# Shaping a minibinder against a phage major tail protein

## The starting design and how it sits

The starting design is a 63-residue minibinder that lays one strand along a strand of its target, a TP901-1 family phage major tail protein from Alphaproteobacteria. Every structure and binding effect described here is computed, and nothing has been measured.

Target: MTAESGAGFLLKAGDGSSPENYTTLAGLRSTSMTVNAGSVDITHKGSGGWRELLGRAGVRSLSVSAAGVFMDASAETRVRQNALDGRLASYQLVFANGDSFEGRFLVTALAYAGDHDGERSYTVQLESSGPVAFSAGTTP

Starting binder: DPDGPAVLTLPVNGIVLILTDITRRIADAVRRRVDDARRRGVPLTPVSVVRIALRVIAEERRR

Backbone model:
Amino acid sequence: MTAESGAGFLLKAGDGSSPENYTTLAGLRSTSMTVNAGSVDITHKGSGGWRELLGRAGVRSLSVSAAGVFMDASAETRVRQNALDGRLASYQLVFANGDSFEGRFLVTALAYAGDHDGERSYTVQLESSGPVAFSAGTTP
Amino acid sequence: DPDGPAVLTLPVNGIVLILTDITRRIADAVRRRVDDARRRGVPLTPVSVVRIALRVIAEERRR
């Protein structure tokens, strides 16, 4: 059953090729999104005013808090390893209405959030670095 | 004080959108644009509201 509370989305990861090939890693549901304008401008001309992650400094960023499940154990391992390594990687967040965000994100938190019926779920925090592209979905 | 700090919180489609590290001027401008879109019947989605916010921030930084 497709839930309507919170904006559901697919987390897709790029494979590093040119052009990027995106593979679905997880089905997630966003609970909050934060646009941080920052108080110090350390961006480059090439970033279009978006935050570059230089340690903890940033000017403008998109943060996403979400919950859900990974497609399989290898997808879970991939995201967990990115979080542990502090690896900035290419992701697409594709929402149910077809809207998408695409850019480079750091997984800043990943926590198991299991429930009574034994289903495994988790929460994830994503922090953008550099430009984020937005695409409006196509309505059928 | 329009240059004082503010936080704007907007519920959109079950998502809580939060705009931080902004001035009251920016917060008010974003709220006005969102309210205007709602009055015109323009659908508000996470992408559309984020676009509004970033556009306002970019405009204010060019002052």

The binder's second strand, Ile15 to Thr20, pairs with target Thr31 to Ala37 through backbone hydrogen bonds. Its second helix sets Pro46, Val47, Val50 and Arg51 against a hydrophobic patch formed by target Met33, Val35, Phe101 and Phe134, while binder Thr45 hydrogen-bonds to target Asp99.

All swaps are in the binder. Each variant is made from, and compared with, the best design so far, called the current lead.

## The second helix

What does R51E+I57L do? Binder Arg51 rests on target Phe134, and Ile57 grazes target Ala37. Predicted binding is reduced, so the starting design remains the current lead. Leu57 settles against Ala37, but Glu51 hardly reaches Phe134. The shorter, acidic side chain may cover that ring less well, though either swap could be responsible.

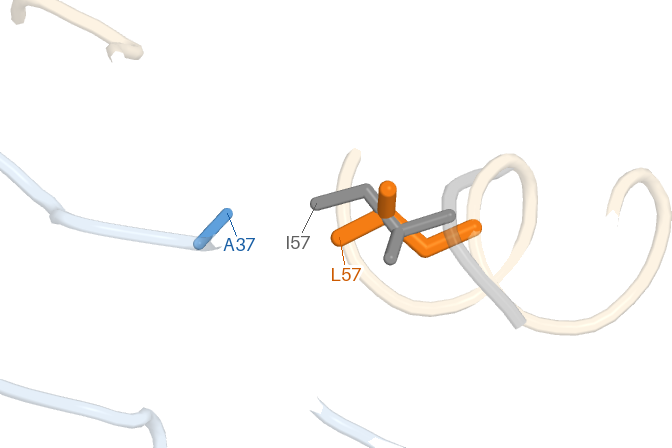
I57L beside target Ala37, with the old side chain in gray, the new one in orange and target residues in blue. Here and below, any dashes link polar atoms that lie close in one sampled model; the discussion ignores those that don't recur across predictions.

How does V47H+V50I fare? Both valines touch target Phe101 and Phe134; Val47 also meets target Asp99, and Val50 target Val35. The variant is expected to be a stronger binder and becomes the current lead. In a shifted pose, His47 hydrogen-bonds to target Asp99 and the Gly6 backbone, while Ile50 lies on Val35 and Phe101. Binder Asp21 gains a salt bridge to target Arg60. The new polar bonds or the fuller side chain at 50 could explain the gain.

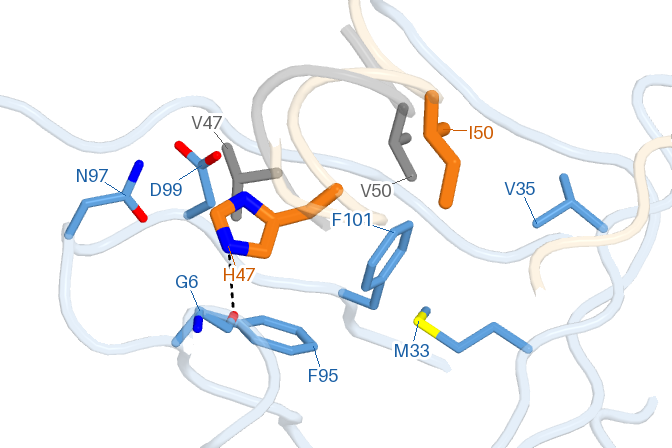
V47H+V50I among target Gly6, Val35, Phe95, Asp99 and Phe101.

What follows from P11E+H47V? Binder Pro11 has no lasting target contact, and His47 makes the bonds just described. Predicted binding is much stronger, and this variant takes over as the current lead. Val47 nestles among target Met33, Phe95, Asp99 and Phe101, while Glu11 stays off the target. Hydrophobic fit probably serves this spot better than histidine's hydrogen bonds, although an indirect effect of Glu11 is possible.

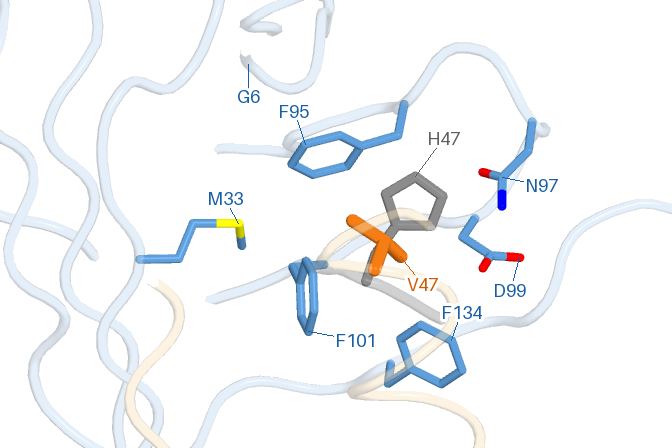
H47V with target Met33, Phe95, Asp99 and Phe101.

Does R55E+I57K matter? Binder Arg55 makes no persistent contact, and Ile57 now leans on target Ser39. Predicted binding is essentially unchanged, and the current lead stays. The pose moves and Lys57 hydrogen-bonds to the target Ala37 backbone, but binder Asp21 lets go of target Gly38. Glu55 remains clear of the target, and the gains and losses may cancel.

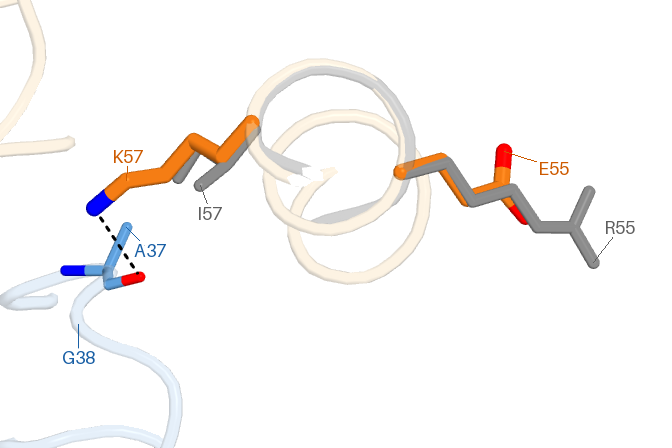
I57K+R55E with target Ala37 and Gly38.

## The loop after the strand, and the helix face

What happens with D21Q+T23S? Binder Asp21 bonds through its backbone to target Gly38, Ser39 and Val40 and forms the salt bridge with target Arg60; Thr23 only brushes Ser39 and Val40. This variant is predicted to bind far more weakly and is set aside. Gln21 loses Gly38 and trades the salt bridge for a hydrogen bond, while Ser23 touches as lightly as before. These modest changes do not readily explain so large a drop.

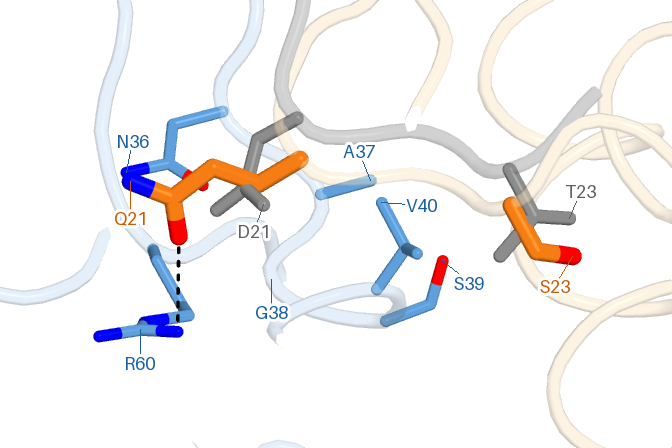
D21Q+T23S beside target Asn36, Gly38, Ser39, Val40 and Arg60.

And I18T+D21H+P46I+A53L? Binder Ile18 lies over target Thr34, Asp21 holds the same target loop, Pro46 skims target Ala7 and Met33, and Ala53 has no regular partner. Predicted binding is improved, and all four swaps pass into the current lead. As the pose shifts, Ile46 fits against target Met33 and Phe101, and Leu53 just reaches target Val35, Ala37 and Val59. Thr18 preserves the strand pairing, and binder Gly14 adds a backbone bond to target Gly6. His21 hydrogen-bonds to target Asn36 and gives up the salt bridge, which therefore seems dispensable. Fuller coverage of the hydrophobic patch is a plausible cause, but no swap is isolated.

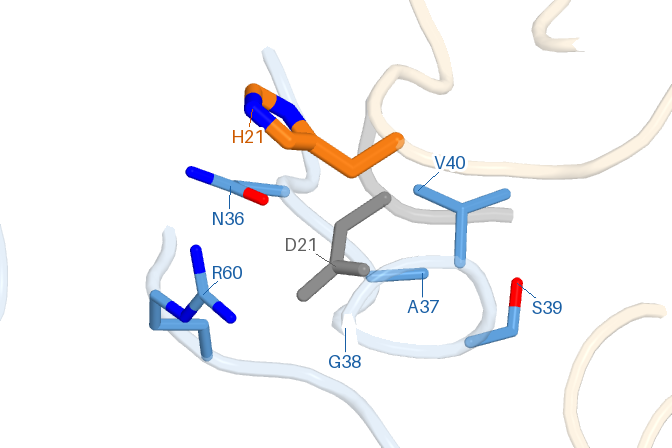
D21H near target Asn36, Val40 and Arg60.

Where does V47K+L54D lead? Binder Val47 now touches target Asp99, Phe101 and Phe134 through Ala136, and Leu54 covers target Ala57, Val59 and Phe134. The pair is computed to be strongly unfavorable, so the current lead holds. Lys47 retains only Phe134, and Asp54 comes away from the target. Charged groups are costly to bury against nonpolar side chains, which likely accounts for the loss.

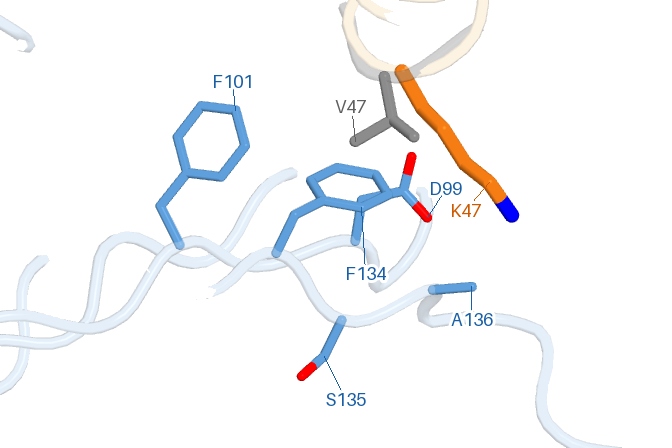
V47K with target Asp99, Phe101, Phe134, Ser135 and Ala136.

## The paired strand and its neighbors

What is the effect of N13R+I15V? Binder Asn13 lightly touches target Gly6, Ala7 and Asn97, while Ile15 spans target Gly6, Ala7 and Ser30 through Met33. Predicted binding is about the same, and neither swap is kept. Arg13 stays peripheral. Val15 gives up Ser30 and Thr31 but holds the rest, suggesting that a smaller branched hydrophobic residue can do the job.

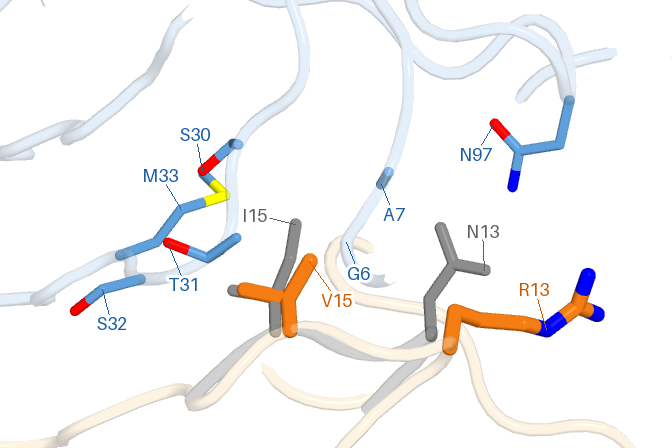
I15V+N13R with target Gly6, Ala7, Ser30 to Met33 and Asn97.

How about V16R+H21G? Binder Val16 pairs through its backbone with target Thr31 and Met33, and His21 contacts target Asn36 and Val40. Predicted binding shows no real change, leaving the current lead in place. Arg16 makes the same backbone bonds, and Gly21 finds backbone bonding with target Ser39. Neither original side chain appears essential.

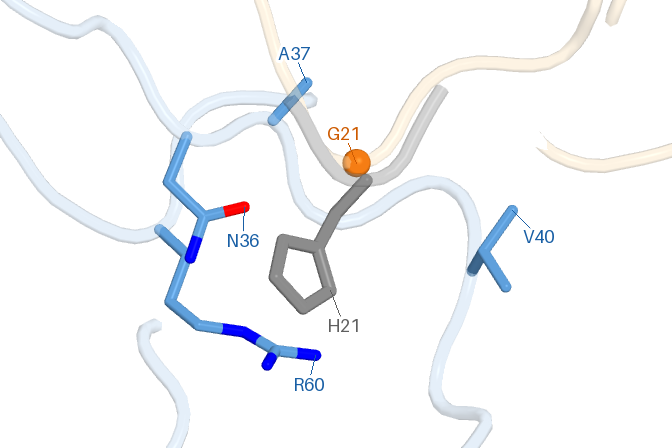
H21G near target Asn36, Ala37, Val40 and Arg60.

What comes of I50L+L53A? Binder Ile50 sits on target Val35, Phe101 and Phe134, with Leu53 at the fringe of target Val35, Ala37 and Val59. The variant is expected to be a weaker binder and is dropped. Leu50 keeps the same partners, but Ala53 falls short of the target. Leucine's light touch at 53 may be useful, or isoleucine's shape may fit better at 50.

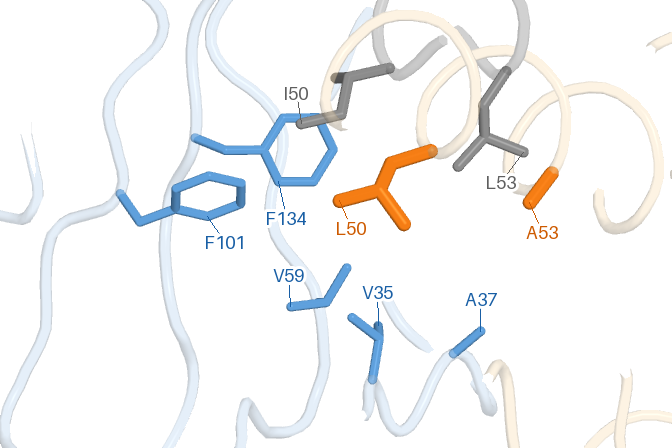
I50L+L53A with target Val35, Ala37, Val59, Phe101 and Phe134.

How does I15T+I26H+T45H+A58Q compare? Binder Ile15 covers the area around target Ala7 and Met33, and Thr45 hydrogen-bonds to target Asp99; Ile26 and Ala58 make no consistent contact. Predicted binding is weaker, so the current lead stands. Thr15 hydrogen-bonds to target Ser30 but leaves Ala7 and Met33, and His45 exchanges Asp99 for a contact with target Gly6. His26 bonds to target Ser39, and Gln58 stays free. The added hydrogen bonds apparently fail to repay what is lost.

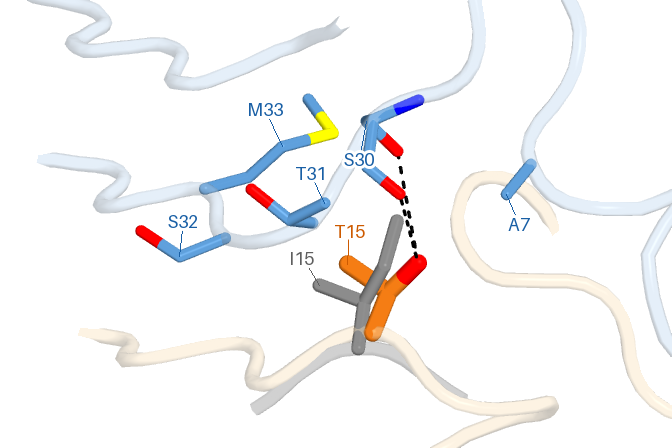
I15T beside target Ala7 and Ser30 to Met33.

What does G14N+I15F+I46V+V47F bring? Binder Gly14 bonds to the target Gly6 backbone, Ile15 and Ile46 both meet target Met33, and Val47 lies by target Phe101 and Phe134. Predicted binding is sharply reduced, and the variant is discarded. No reliable pose emerges, so its contacts are unknown. The aromatic rings may overcrowd sites that suit compact residues, or asparagine may resist a backbone shape that glycine allows.

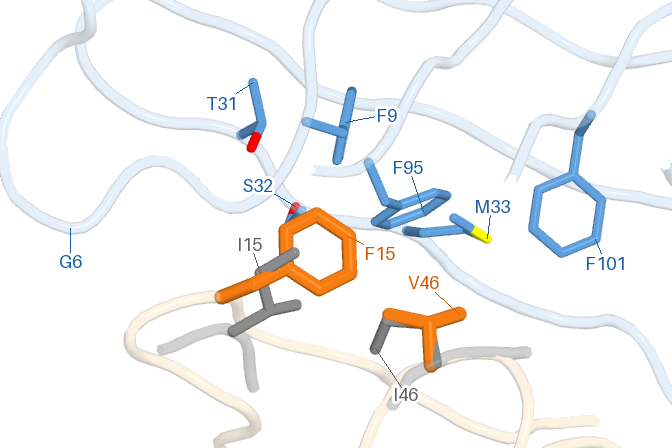
I15F+I46V with target Gly6, Phe9, Met33, Phe95 and Phe101.

What about L17F+T20R? Binder Leu17 rests on target Met33, and Thr20 pairs with the backbone of target Val35 and Ala37. The variant is predicted to bind more weakly and is not kept. Phe17 adds a contact with Val35 and Arg20 one with target Thr34, while binder His21 loses its hydrogen bond to target Asn36. The extra bulk may disturb the strand's fit despite touching more of the target.

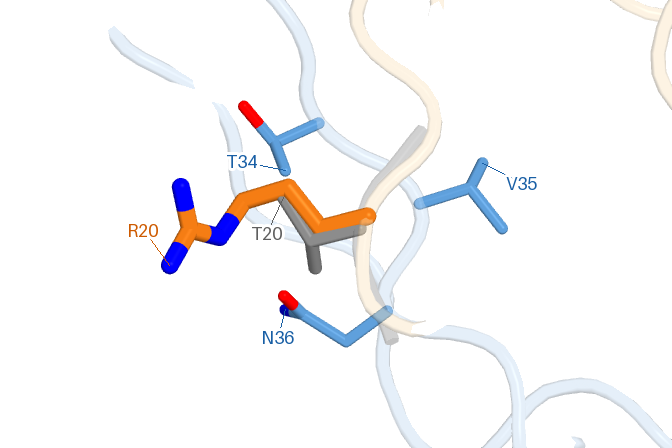
T20R beside target Thr34, Val35 and Asn36.

How does V16A+T20A+I50L+L53V turn out? Binder Val16 and Thr20 supply backbone pairing, Ile50 sits on target Val35 and the phenylalanines, and Leu53 borders that patch. The combination is computed to be unfavorable, and the current lead remains. Both alanines keep the pairing, but Leu50 slides from Val35 toward target Leu54, Val53 misses the target, and binder Val47 loses target Phe101. As with I50L+L53A, looser helix packing is a likely contributor.

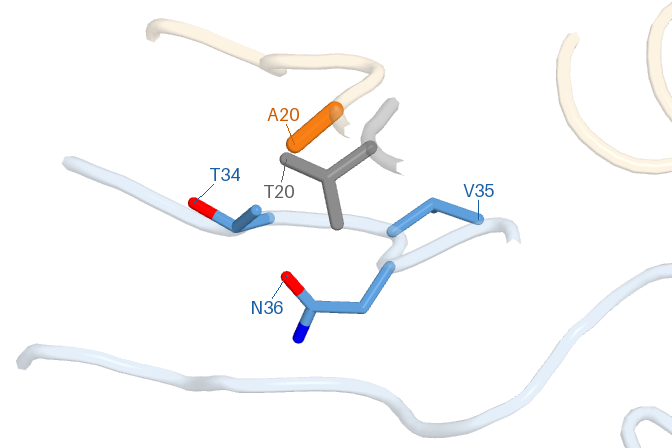
T20A beside target Thr34, Val35 and Asn36.

## Across the strand, loop and helices

What results from L19R+I46Y+I57V+R61H? Binder Leu19 lies against target Val35 and Ile46 against target Met33 and Phe101; Ile57 and Arg61 have only glancing contacts near target Gly58. Predicted binding is far weaker, and the swaps are rejected. The variant cannot be placed on the target with confidence. A charge beside Val35 or a large tyrosine at 46 could each upset the hydrophobic contact.

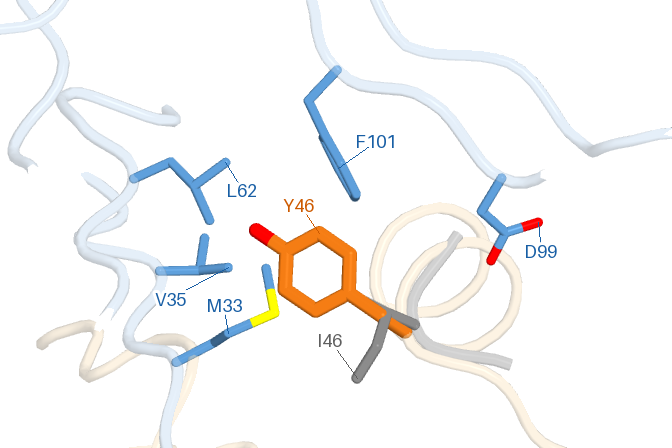
I46Y, laid onto the current lead's pose, with target Met33, Val35, Leu62, Asp99 and Phe101.

What does I22E+T23V change? Binder Ile22 only grazes target Ala37, and Thr23 has no stable contact. The variant is expected to be a much weaker binder, with no trustworthy pose, so the current lead continues. Such sparse contacts do not explain the result. These residues may instead support the binder's own fold where the strand ends.

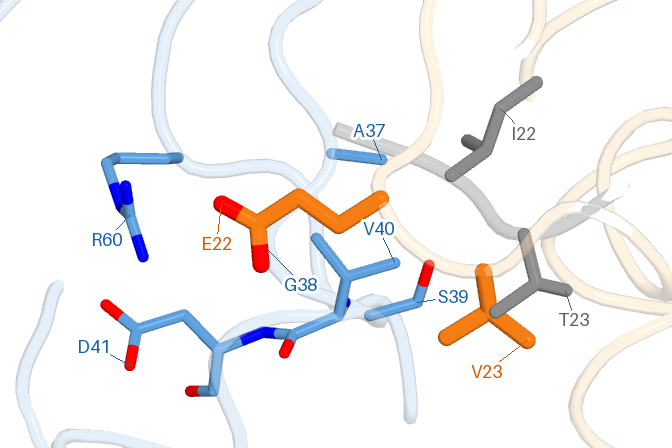
I22E+T23V, laid onto the current lead's pose, with target Ala37 to Asp41 and Arg60.

How does I15A+L19Y perform? Binder Ile15 reaches from target Gly6 and Ala7 across to Met33, and Leu19 meets target Val35. Predicted binding is greatly reduced, and neither swap carries forward. Tyr19 still meets Val35, but Ala15 touches only target Phe95. The bonds from binder Gly14 to target Gly6 and binder Thr45 to target Asp99 also disappear. Alanine is probably too small to anchor this end, though tyrosine's bulk may contribute.

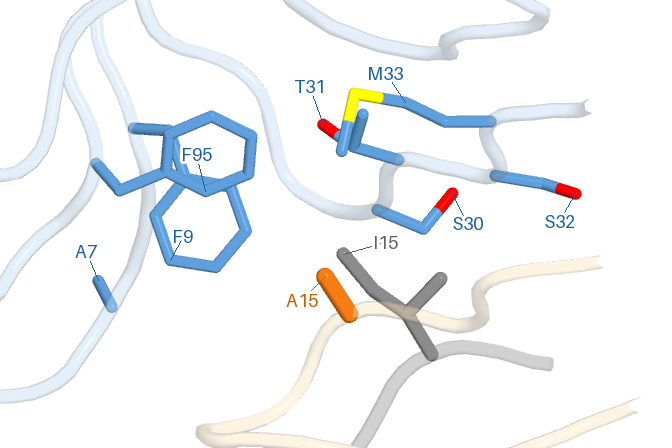
I15A with target Ala7, Ser30 to Met33 and Phe95.

What happens with L17F+I22K+I26Y+V47H? Binder Leu17 contacts target Met33, Ile22 brushes target Ala37, Ile26 is off the interface, and Val47 sits by target Phe101 and Phe134. The variant is predicted to bind much more weakly and is set aside. It yields no dependable pose, so the cause is uncertain. Earlier variants with Phe17 or His47 did hold a pose, which casts some suspicion on the swaps at 22 and 26, or on the combination.

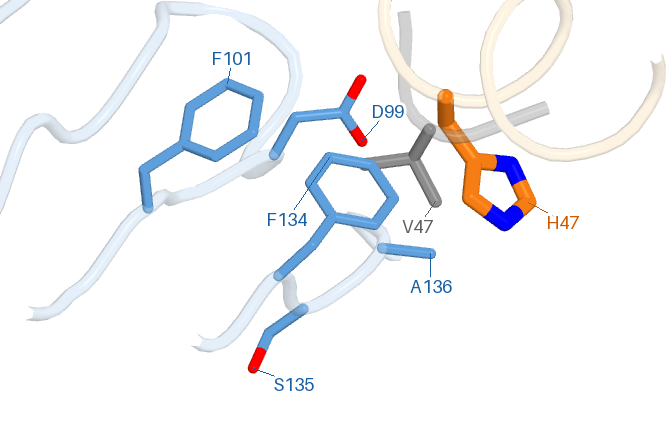
V47H with target Asp99, Phe101, Phe134, Ser135 and Ala136.

## What this target wants

The best design overall carries P11E+I18T+D21H+P46I+V50I+A53L. Its modelled interface is confident, and its predicted binding is far stronger than the starting design's.

Best design: DPDGPAVLTLEVNGIVLTLTHITRRIADAVRRRVDDARRRGVPLTIVSVIRILLRVIAEERRR

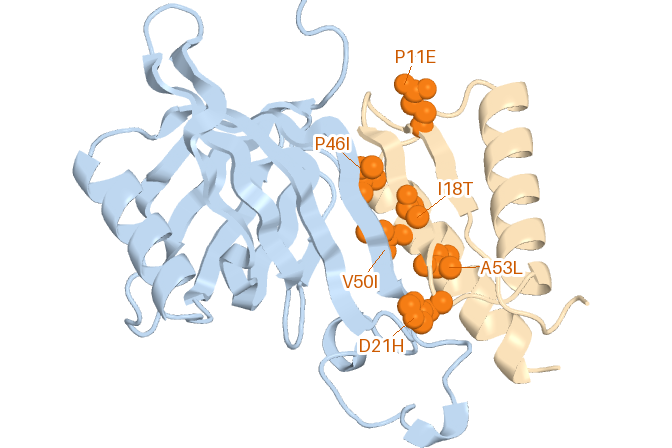
The whole complex, with the target in pale blue, the binder in pale orange and side chains that differ from the start as orange spheres.

The predictions favor a binder strand that pairs with target Thr31 to Ala37, backed by aliphatic side chains. Binder position 15 suits isoleucine or valine against target Ala7 and Met33, and leucines at 17 and 19 cover target Met33 and Val35. Positions 16, 18 and 20 bond mainly through the backbone, and 16 accepts even arginine. Position 21 works with histidine or glycine and needs no salt bridge.

On the helix, the predictions favor Ile46, Val47, Ile50 and Leu54 over the target's Met33, Val35, Phe101 and Phe134 patch. Leu53 lies at its edge, and binder Thr45 bonds to target Asp99.

Because the swaps came in groups, the warnings are inferences. The predictions disfavor charges at binder positions 19, 47 and 54, aromatic bulk at 15, 17, 19, 46 and 47, and alanine or threonine at 15. They also favor leaving Ile22 and Thr23 alone, however little those residues touch the target.